Nanobody edits against a putative Se/S carrier protein-like target

A tyrosine on a beta strand sits at the centre of the binding site, with a lysine and a glutamate close by. The target is a putative Se/S carrier protein-like domain-containing protein from Sporomusaceae, and the binder is a 118-residue nanobody. All structures and binding effects described here are computed, not measured.

Target sequence: MTAGVKSSGTEHYDWLISFASVHQAIKAEKILVQAGIKVTAMPTPREIDISCGQCLLIAAGDEAAAFKLFAAGQVRWAKLYRRTLAQGPGGPVKIYERVSENTQL

Starting nanobody: DVQLVESGGGLVQPGGSLRLSCVASGFTFSDTTIGWVRQAPGKGLEWVSEINTGGTTRYADSVKGRFAISRDNAKNTLYLQMNRLKPEDTAVYYCARGEEGGRTFFYAGQGTQVTVSS

The predicted pose of the binder on its target:
């Protein structure tokens, strides 16, 4: 199972990106906004990691452009997660899969 | 550095049984709700089961009465006993960490393939 987008004919998902620090998340957000990529900042979910307090959400399909910009801007991103909405017994649940990790940190 | 390593999948005939295992590291296993999610070919992720820190279990309606989740905190290991398997249970099964009673789950493993076929 390589990193990348999972196939899904009916699956709804987006991407959550974590960073080496809050400073790096802020830098990343500015870069994405300046390039016209829709981005939402959110607190890092406790189930994922306690390393950085802020993550960024981007839509499915924007990841190639986002990571090209991060490379050019030397953004120190940490981990990439696919976030999928699924049905649980008490209502909707969000399921996170770590699909990639930045080995250059 | 959370690691979740699934095993125990395989090919089995309808009506058969399998036991899945998940070995966890990089977090305090005993303080964490943990469970199973699955993805059938061409379908989205489905939550299957969870067990909280107190040992309370919950199951998706599609598996109730057939699957049994358990944990061994001393071995940092989660289990799923799957009985009376059906072709509809064919999927990659992933071990997922979650918050107690929560609506957020995380998985990072490669999963283990379960194929139920004649």
């Amino acid at each position: 199972m390589t990193a990348g987008v999972k196939s899904s004919g009916t699956e709804h998902y987006d991407w959550l990106i974590s960073f080496a620090s809050v400073h790096q998340a802020i830098k990343a957000e500015k870069i994405l906004v300046q390039a016209g990529i829709k981005v939402t900042a959110m607190p890092t979910p406790r189930e994922i990691d306690i390393s950085c307090g802020q993550c960024l959400l981007i839509a499915a399909g924007d990841e190639a452009a986002a990571f090209k910009l991060f490379a050019a801007g030397q953004v120190r991103w940490a981990k990439l997660y696919r976030r999928t909405l699924a049905q649980g017994p008490g209502g909707p649940v969000k399921i996170y899969e770590r699909v990639s990790e930045n080995t250059q940190l | 550095d959370v690691q979740l390593v699934e095993s125990g999948g395989g090919l089995v005939q309808p009506g058969g049984s399998l036991r899945l295992s998940c070995v966890a590291s990089g977090f305090t296993f005993s303080d964490t709700t943990i469970g199973w999610v699955r993805q059938a070919p061409g379908k989205g992720l489905e939550w299957v089961s969870e067990i909280n820190t107190g040992g309370t279990t919950r199951y998706a309606d599609s598996v109730k009465g057939r699957f049994a989740i358990s944990r061994d905190n001393a071995k940092n290991t989660l289990y799923l006993q799957m009985n009376r398997l059906k072709p509809e249970d064919t999927a990659v099964y992933y071990c997922a960490r979650g918050e107690e009673g929560g609506r957020t789950f995380f998985y990072a493993g490669q999963g283990t393939q379960v194929t139920v076929s004649s």

Numbering runs sequentially along each chain, not by an antibody scheme. In the starting design, which is the first lead, the nanobody's third hypervariable loop (CDR3) pairs backbone to backbone with the target strand from Lys94 through Tyr96 to Arg98. It also meets the target loop spanning Pro45 to Ile48. Each variant is made from the current lead and compared with it.

The edit p.Arg103Tyr replaces a CDR3 arginine that rests against target Val93 and shares a backbone hydrogen bond with target Lys94. Is this variant worth pursuing for predicted binding?

Prediction: No, it binds worse. The variant cannot be placed reliably on the target, so the cause is uncertain. A rigid ring may fit less easily than arginine's flexible chain.

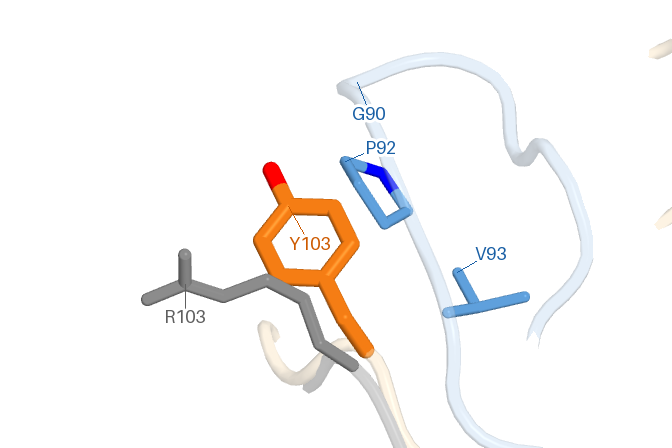
The p.Arg103Tyr site, with the old side chain in gray, the new one in orange and target Gly90, Pro92 and Val93 in blue. Throughout, dashed lines are the polar contacts of just the one model drawn; the discussion ignores those that don't recur across predictions.

Binder Phe105 touches target Val93 and pairs with the backbone of target Lys94 and Tyr96. Is the p.Phe105Gln variant expected to be a stronger binder than the current lead, or a weaker one?

Prediction: A weaker one. No dependable arrangement emerges. Glutamine can make the same backbone bonds, which suggests that the nonpolar ring itself matters.

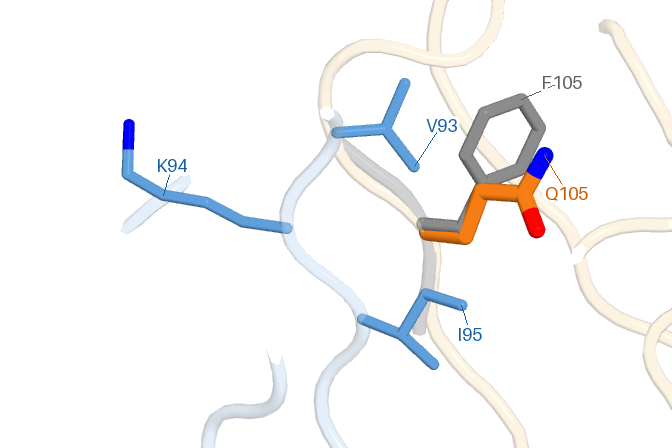
The edit p.Phe105Gln beside target Val93, Lys94 and Ile95.

Binder Phe106 nestles among target Glu47, Ile48, Tyr81 and Tyr96. Is any binding benefit predicted from p.Phe106Asn?

Prediction: None. It is a liability, and the new contacts are uncertain. A small polar amide probably cannot fill the space between the target's loop and strands.

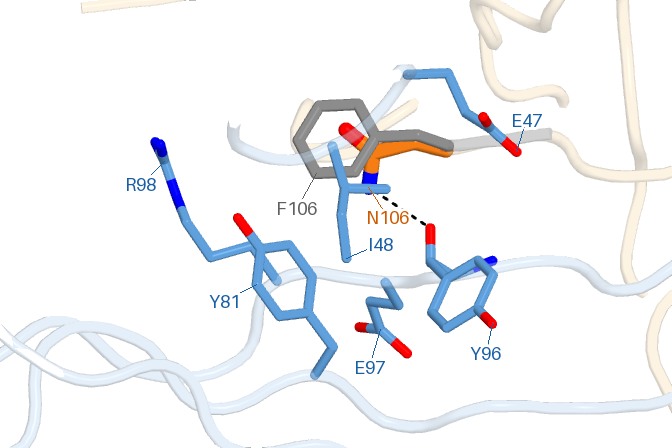
The edit p.Phe106Asn among target Glu47, Ile48, Tyr81 and Tyr96.

With p.Phe105Glu, an acid replaces the ring lying against target Val93. Which word fits this variant's modelled binding: stronger or weaker?

Prediction: Weaker, by a wide margin. Its position on the target is unresolved. A charge beside a nonpolar surface likely costs more than glutamine's neutral amide does.

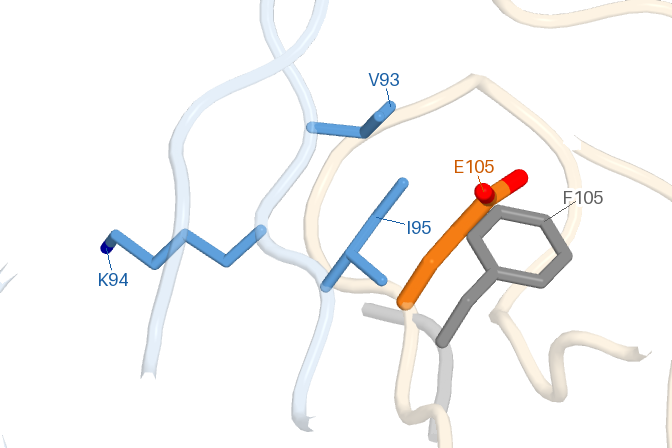
The edit p.Phe105Glu beside target Val93, Lys94 and Ile95.

Binder Glu100, earlier in CDR3, has no lasting contact with the target. Is the p.Glu100Pro variant worth pursuing for predicted binding?

Prediction: Not for binding; it is essentially unchanged. Proline makes no lasting contact either, so there seems to be little to gain or lose. The starting design remains the current lead.

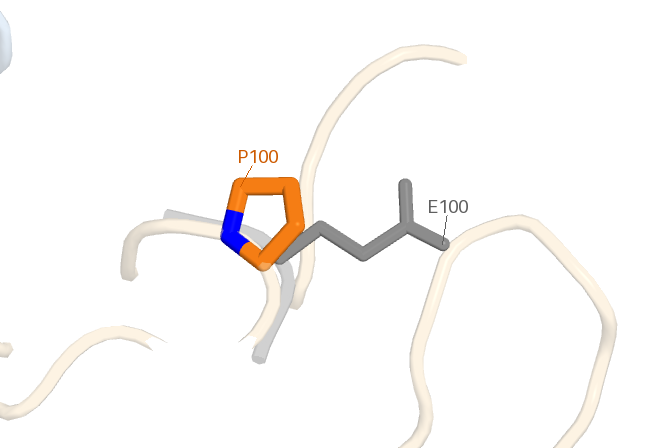
The edit p.Glu100Pro, with no target residue near enough to draw.

The edit p.Phe106Pro removes the ring that meets target Glu47, Ile48, Tyr81 and Tyr96. Which better describes the modelled variant: a stronger binder or a weaker one?

Prediction: A far weaker one, with no trustworthy placement. Besides losing the ring, the edit constrains the backbone and may distort the strand pairing on either side.

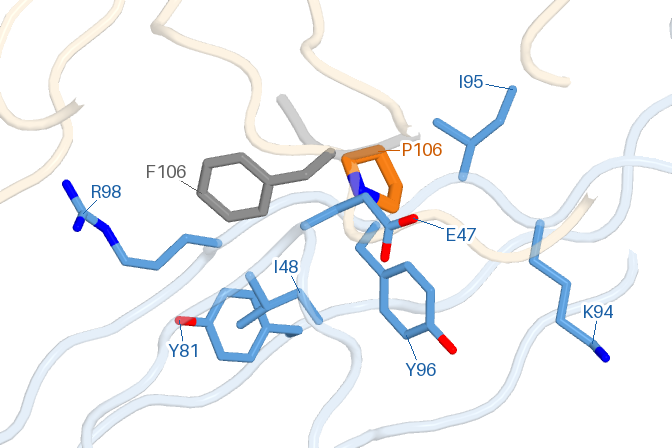
The p.Phe106Pro variant laid onto the earlier design's pose, near target Glu47, Ile48, Tyr81 and Tyr96.

Binder Glu99 forms a salt bridge with target Arg46 but also presses against the like-charged target Glu47. Is any binding benefit expected from p.Glu99Ile?

Prediction: No benefit, no harm. Isoleucine still touches target Glu47, and losing an attraction and a repulsion together may roughly cancel. The edit is not kept.

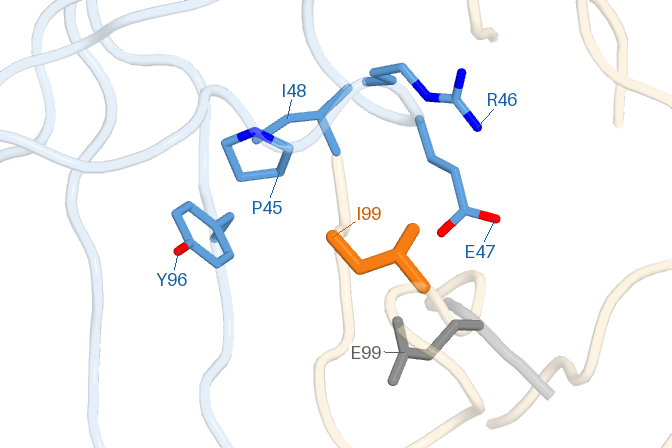
The edit p.Glu99Ile near target Pro45, Arg46, Glu47 and Ile48.

Binder Thr104 lies against target Glu47 and Tyr96. Pick the word for the p.Thr104Asp variant's predicted binding: stronger or weaker?

Prediction: Stronger, and it becomes the current lead. Aspartate touches target Lys94 and Tyr96, forming a salt bridge with the lysine and a hydrogen bond to its backbone. These links plausibly outweigh the backbone bond that binder Arg103 loses with the same lysine.

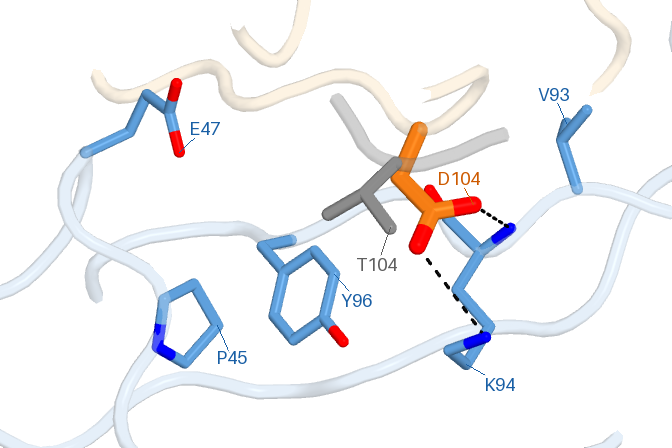
The edit p.Thr104Asp with target Glu47, Lys94 and Tyr96.

The edit p.Asp104Ile puts a branched hydrocarbon where aspartate engages target Lys94 and Tyr96. Is this variant worth pursuing for predicted binding?

Prediction: No, it binds far worse. The bound arrangement is uncertain, but isoleucine's side chain offers neither charge nor hydrogen bonding, a likely reason for the loss.

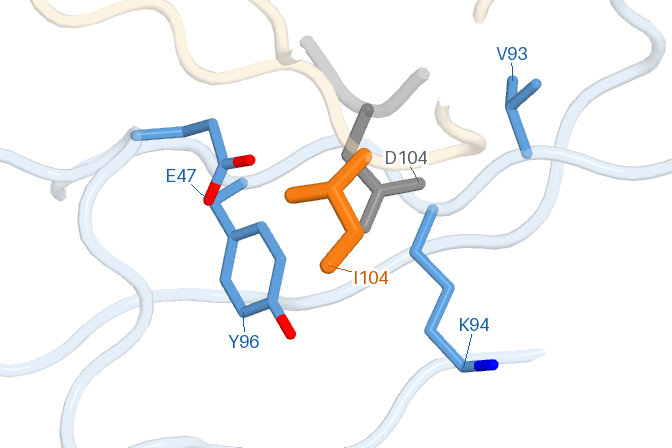
The edit p.Asp104Ile with target Glu47, Val93, Lys94 and Tyr96.

With p.Asp104Pro, proline replaces that same partner of target Lys94. Should a stronger binder than the current lead be expected, or a weaker one?

Prediction: A much weaker one, without a reliable fit to the target. Proline lacks the carboxylate and may also bend the chain where it joins the target strand.

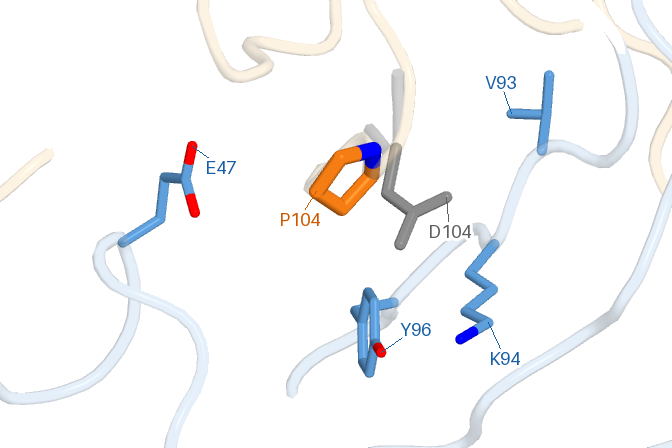
The edit p.Asp104Pro with target Glu47, Val93, Lys94 and Tyr96.

Outside CDR3, binder Glu50 only grazes target Pro89. Is any binding benefit predicted from p.Glu50Arg?

Prediction: Neither benefit nor harm. Arginine finds no steady partner, so this position appears too peripheral for a charge reversal to matter. The edit is set aside.

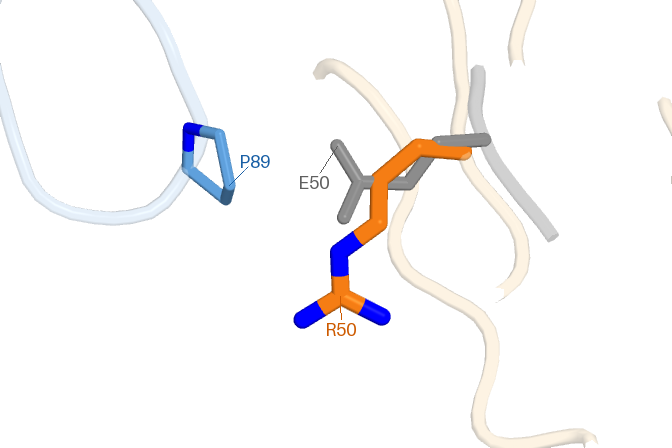
The edit p.Glu50Arg near target Pro89.

In the current lead, binder Phe106 contacts target Pro45, Glu47, Ile48 and Tyr96. Which word suits the p.Phe106Arg variant's computed binding: stronger or weaker?

Prediction: Weaker, and greatly so. No clear bound position emerges. Despite the nearby target Glu47, this largely nonpolar recess seems poorly suited to a charged group.

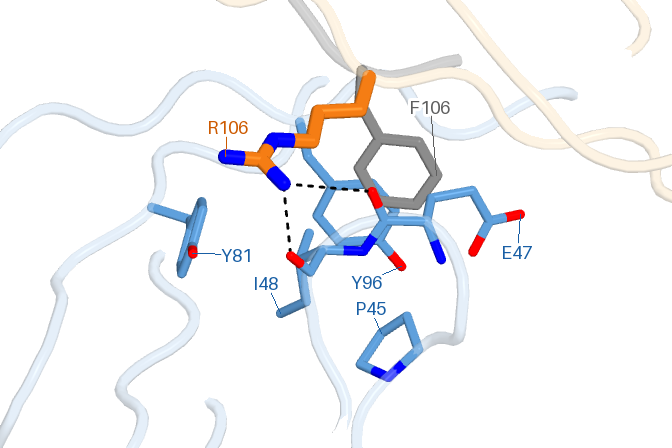
The edit p.Phe106Arg among target Pro45, Glu47, Ile48, Tyr81 and Tyr96.

Binder Tyr107 lies along target Ile95, Tyr96 and Glu97, hydrogen bonds to that glutamate, and pairs with the backbone of target Tyr96 and Arg98. Is p.Tyr107Arg worth pursuing for predicted binding?

Prediction: Yes, it binds better, and Arg107 joins Asp104 in the current lead. Arginine forms a salt bridge with target Glu97 while keeping the contact with target Ile95 and the backbone bond to target Tyr96. The charge pair probably outweighs both the lost bond to target Arg98 and the nearby positive charge of target Arg82.

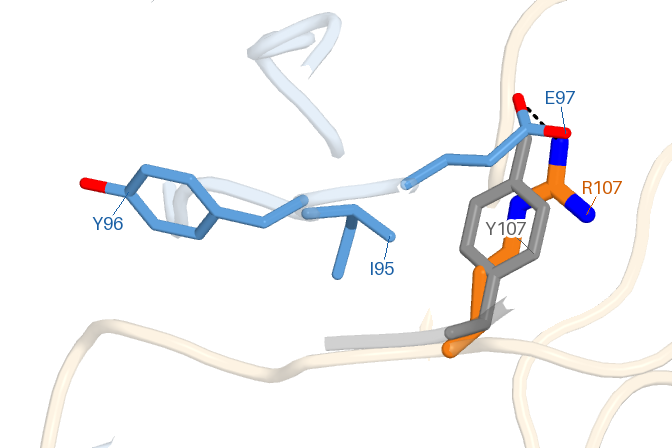
The edit p.Tyr107Arg alongside target Ile95, Tyr96 and Glu97.

The edit p.Phe106Gly strips away the side chain now held by target Glu47, Ile48, Tyr81 and Tyr96. Is the modelled variant a stronger binder or a weaker one?

Prediction: A weaker one. Glycine merely brushes target Glu47 and Tyr96. Binder Arg97 gains a hydrogen bond to the backbone of target Arg46, apparently too little to make up for the missing ring.

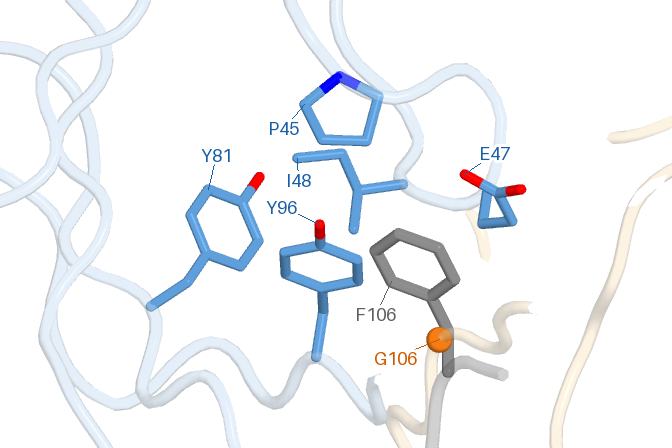
The edit p.Phe106Gly among target Pro45, Glu47, Ile48, Tyr81 and Tyr96.

Binder Glu100 has no steady target partner in the current lead. Is any binding benefit expected from p.Glu100Ser?

Prediction: Yes, a predicted benefit, and the edit is carried forward. Serine settles against target Arg46 and makes a backbone hydrogen bond to target Glu47. A neutral residue may approach that acid more easily. Removing the charge seems insufficient alone, since proline brings neither contact nor gain in the starting design.

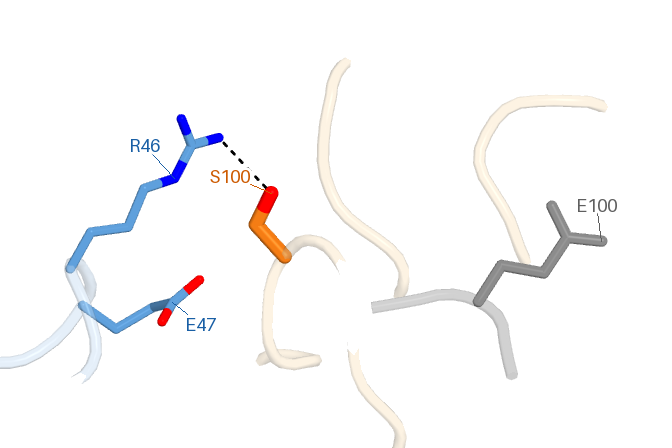
The edit p.Glu100Ser beside target Arg46 and Glu47, with the old binder laid onto the new pose.

The edit p.Arg107Tyr restores the original residue where arginine touches target Ile95 and forms a salt bridge with target Glu97. Pick the word for its predicted binding: stronger or weaker?

Prediction: Far weaker. Tyrosine recovers its hydrogen bond to target Glu97 and its backbone bond with target Arg98, but the salt bridge is gone. Both directions of this swap suggest that charge pairing matters more here than broader contact.

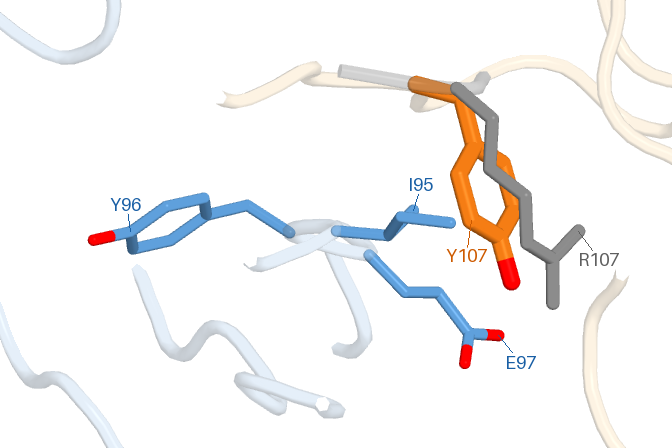
The edit p.Arg107Tyr alongside target Ile95, Tyr96 and Glu97.

Binder Asp104 now touches target Lys94 and Tyr96 and hydrogen bonds to the lysine's backbone. Is the p.Asp104Ser variant worth pursuing for predicted binding?

Prediction: No, it binds much worse. Serine keeps only the contact with target Tyr96 and may be too short to engage the lysine. The current lead does not show the earlier salt bridge here, so aspartate's advantage probably involves reach and hydrogen bonding as well as charge.

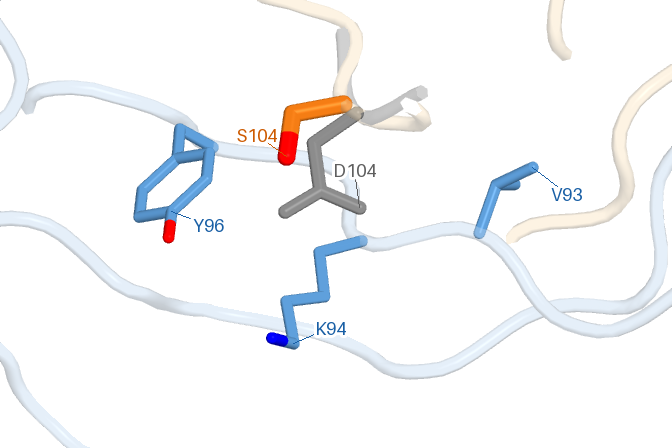
The edit p.Asp104Ser with target Val93, Lys94 and Tyr96.

Binder Ser100 rests on target Arg46 and has a backbone hydrogen bond to target Glu47. Is p.Ser100Gln expected to give a stronger binder or a weaker one?

Prediction: Neither; it binds about equally, and serine stays. Glutamine keeps the backbone bond but loses the contact with target Arg46, suggesting that this contact is dispensable.

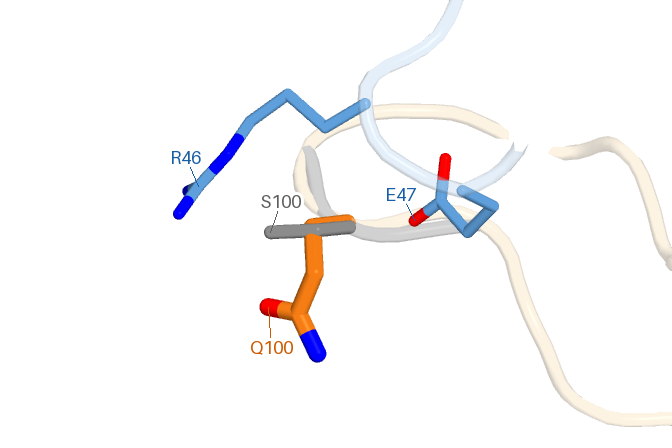
The edit p.Ser100Gln beside target Arg46 and Glu47.

Binder Phe105 now leans on target Ile95 while pairing with the backbone of target Lys94 and Tyr96. Is any binding benefit predicted from p.Phe105Ile?

Prediction: None. It is a liability. Isoleucine keeps those interactions and also touches target Val93, so the contacts do not explain the loss.

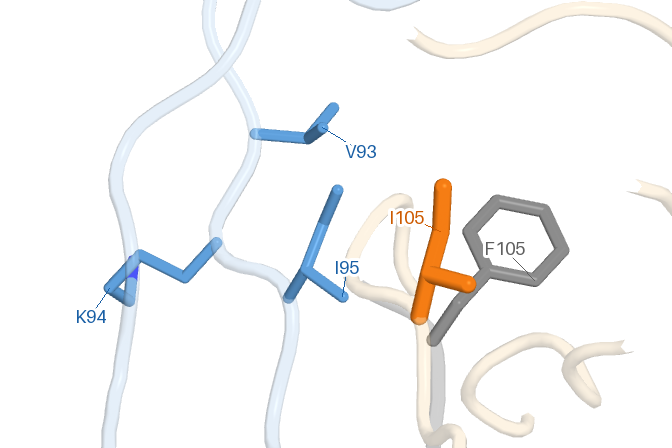
The edit p.Phe105Ile beside target Val93, Lys94 and Ile95.

The best design overall is p.Glu100Ser + p.Thr104Asp + p.Tyr107Arg. It is predicted to bind far better than the starting nanobody, and its interface is modelled with confidence.

Final nanobody: DVQLVESGGGLVQPGGSLRLSCVASGFTFSDTTIGWVRQAPGKGLEWVSEINTGGTTRYADSVKGRFAISRDNAKNTLYLQMNRLKPEDTAVYYCARGESGGRDFFRAGQGTQVTVSS

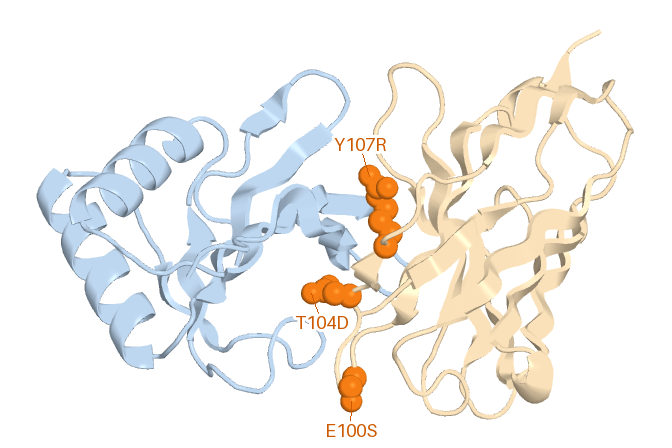
The whole final complex, with the target pale blue, the binder pale orange and the side chains that differ from the start as orange spheres.

For this target, the predictions favor a CDR3 that pairs with the target strand around Tyr96, with binder positions 104 to 107 carrying the interface. They favor aspartate at 104 to engage target Lys94, phenylalanine at 105 beside target Ile95, phenylalanine at 106 between the target's loop and its Tyr96, and arginine at 107 opposite target Glu97. At binder position 100, a neutral polar residue such as serine or glutamine suits the approach to target Glu47. Binder Leu45, Trp47 and Arg58 add contacts outside CDR3, although no variant tests them.

The predictions argue against replacing either phenylalanine, especially with glutamate at 105 or with arginine or proline at 106. They also disfavor isoleucine, proline or serine at binder position 104, and tyrosine at 103 or 107.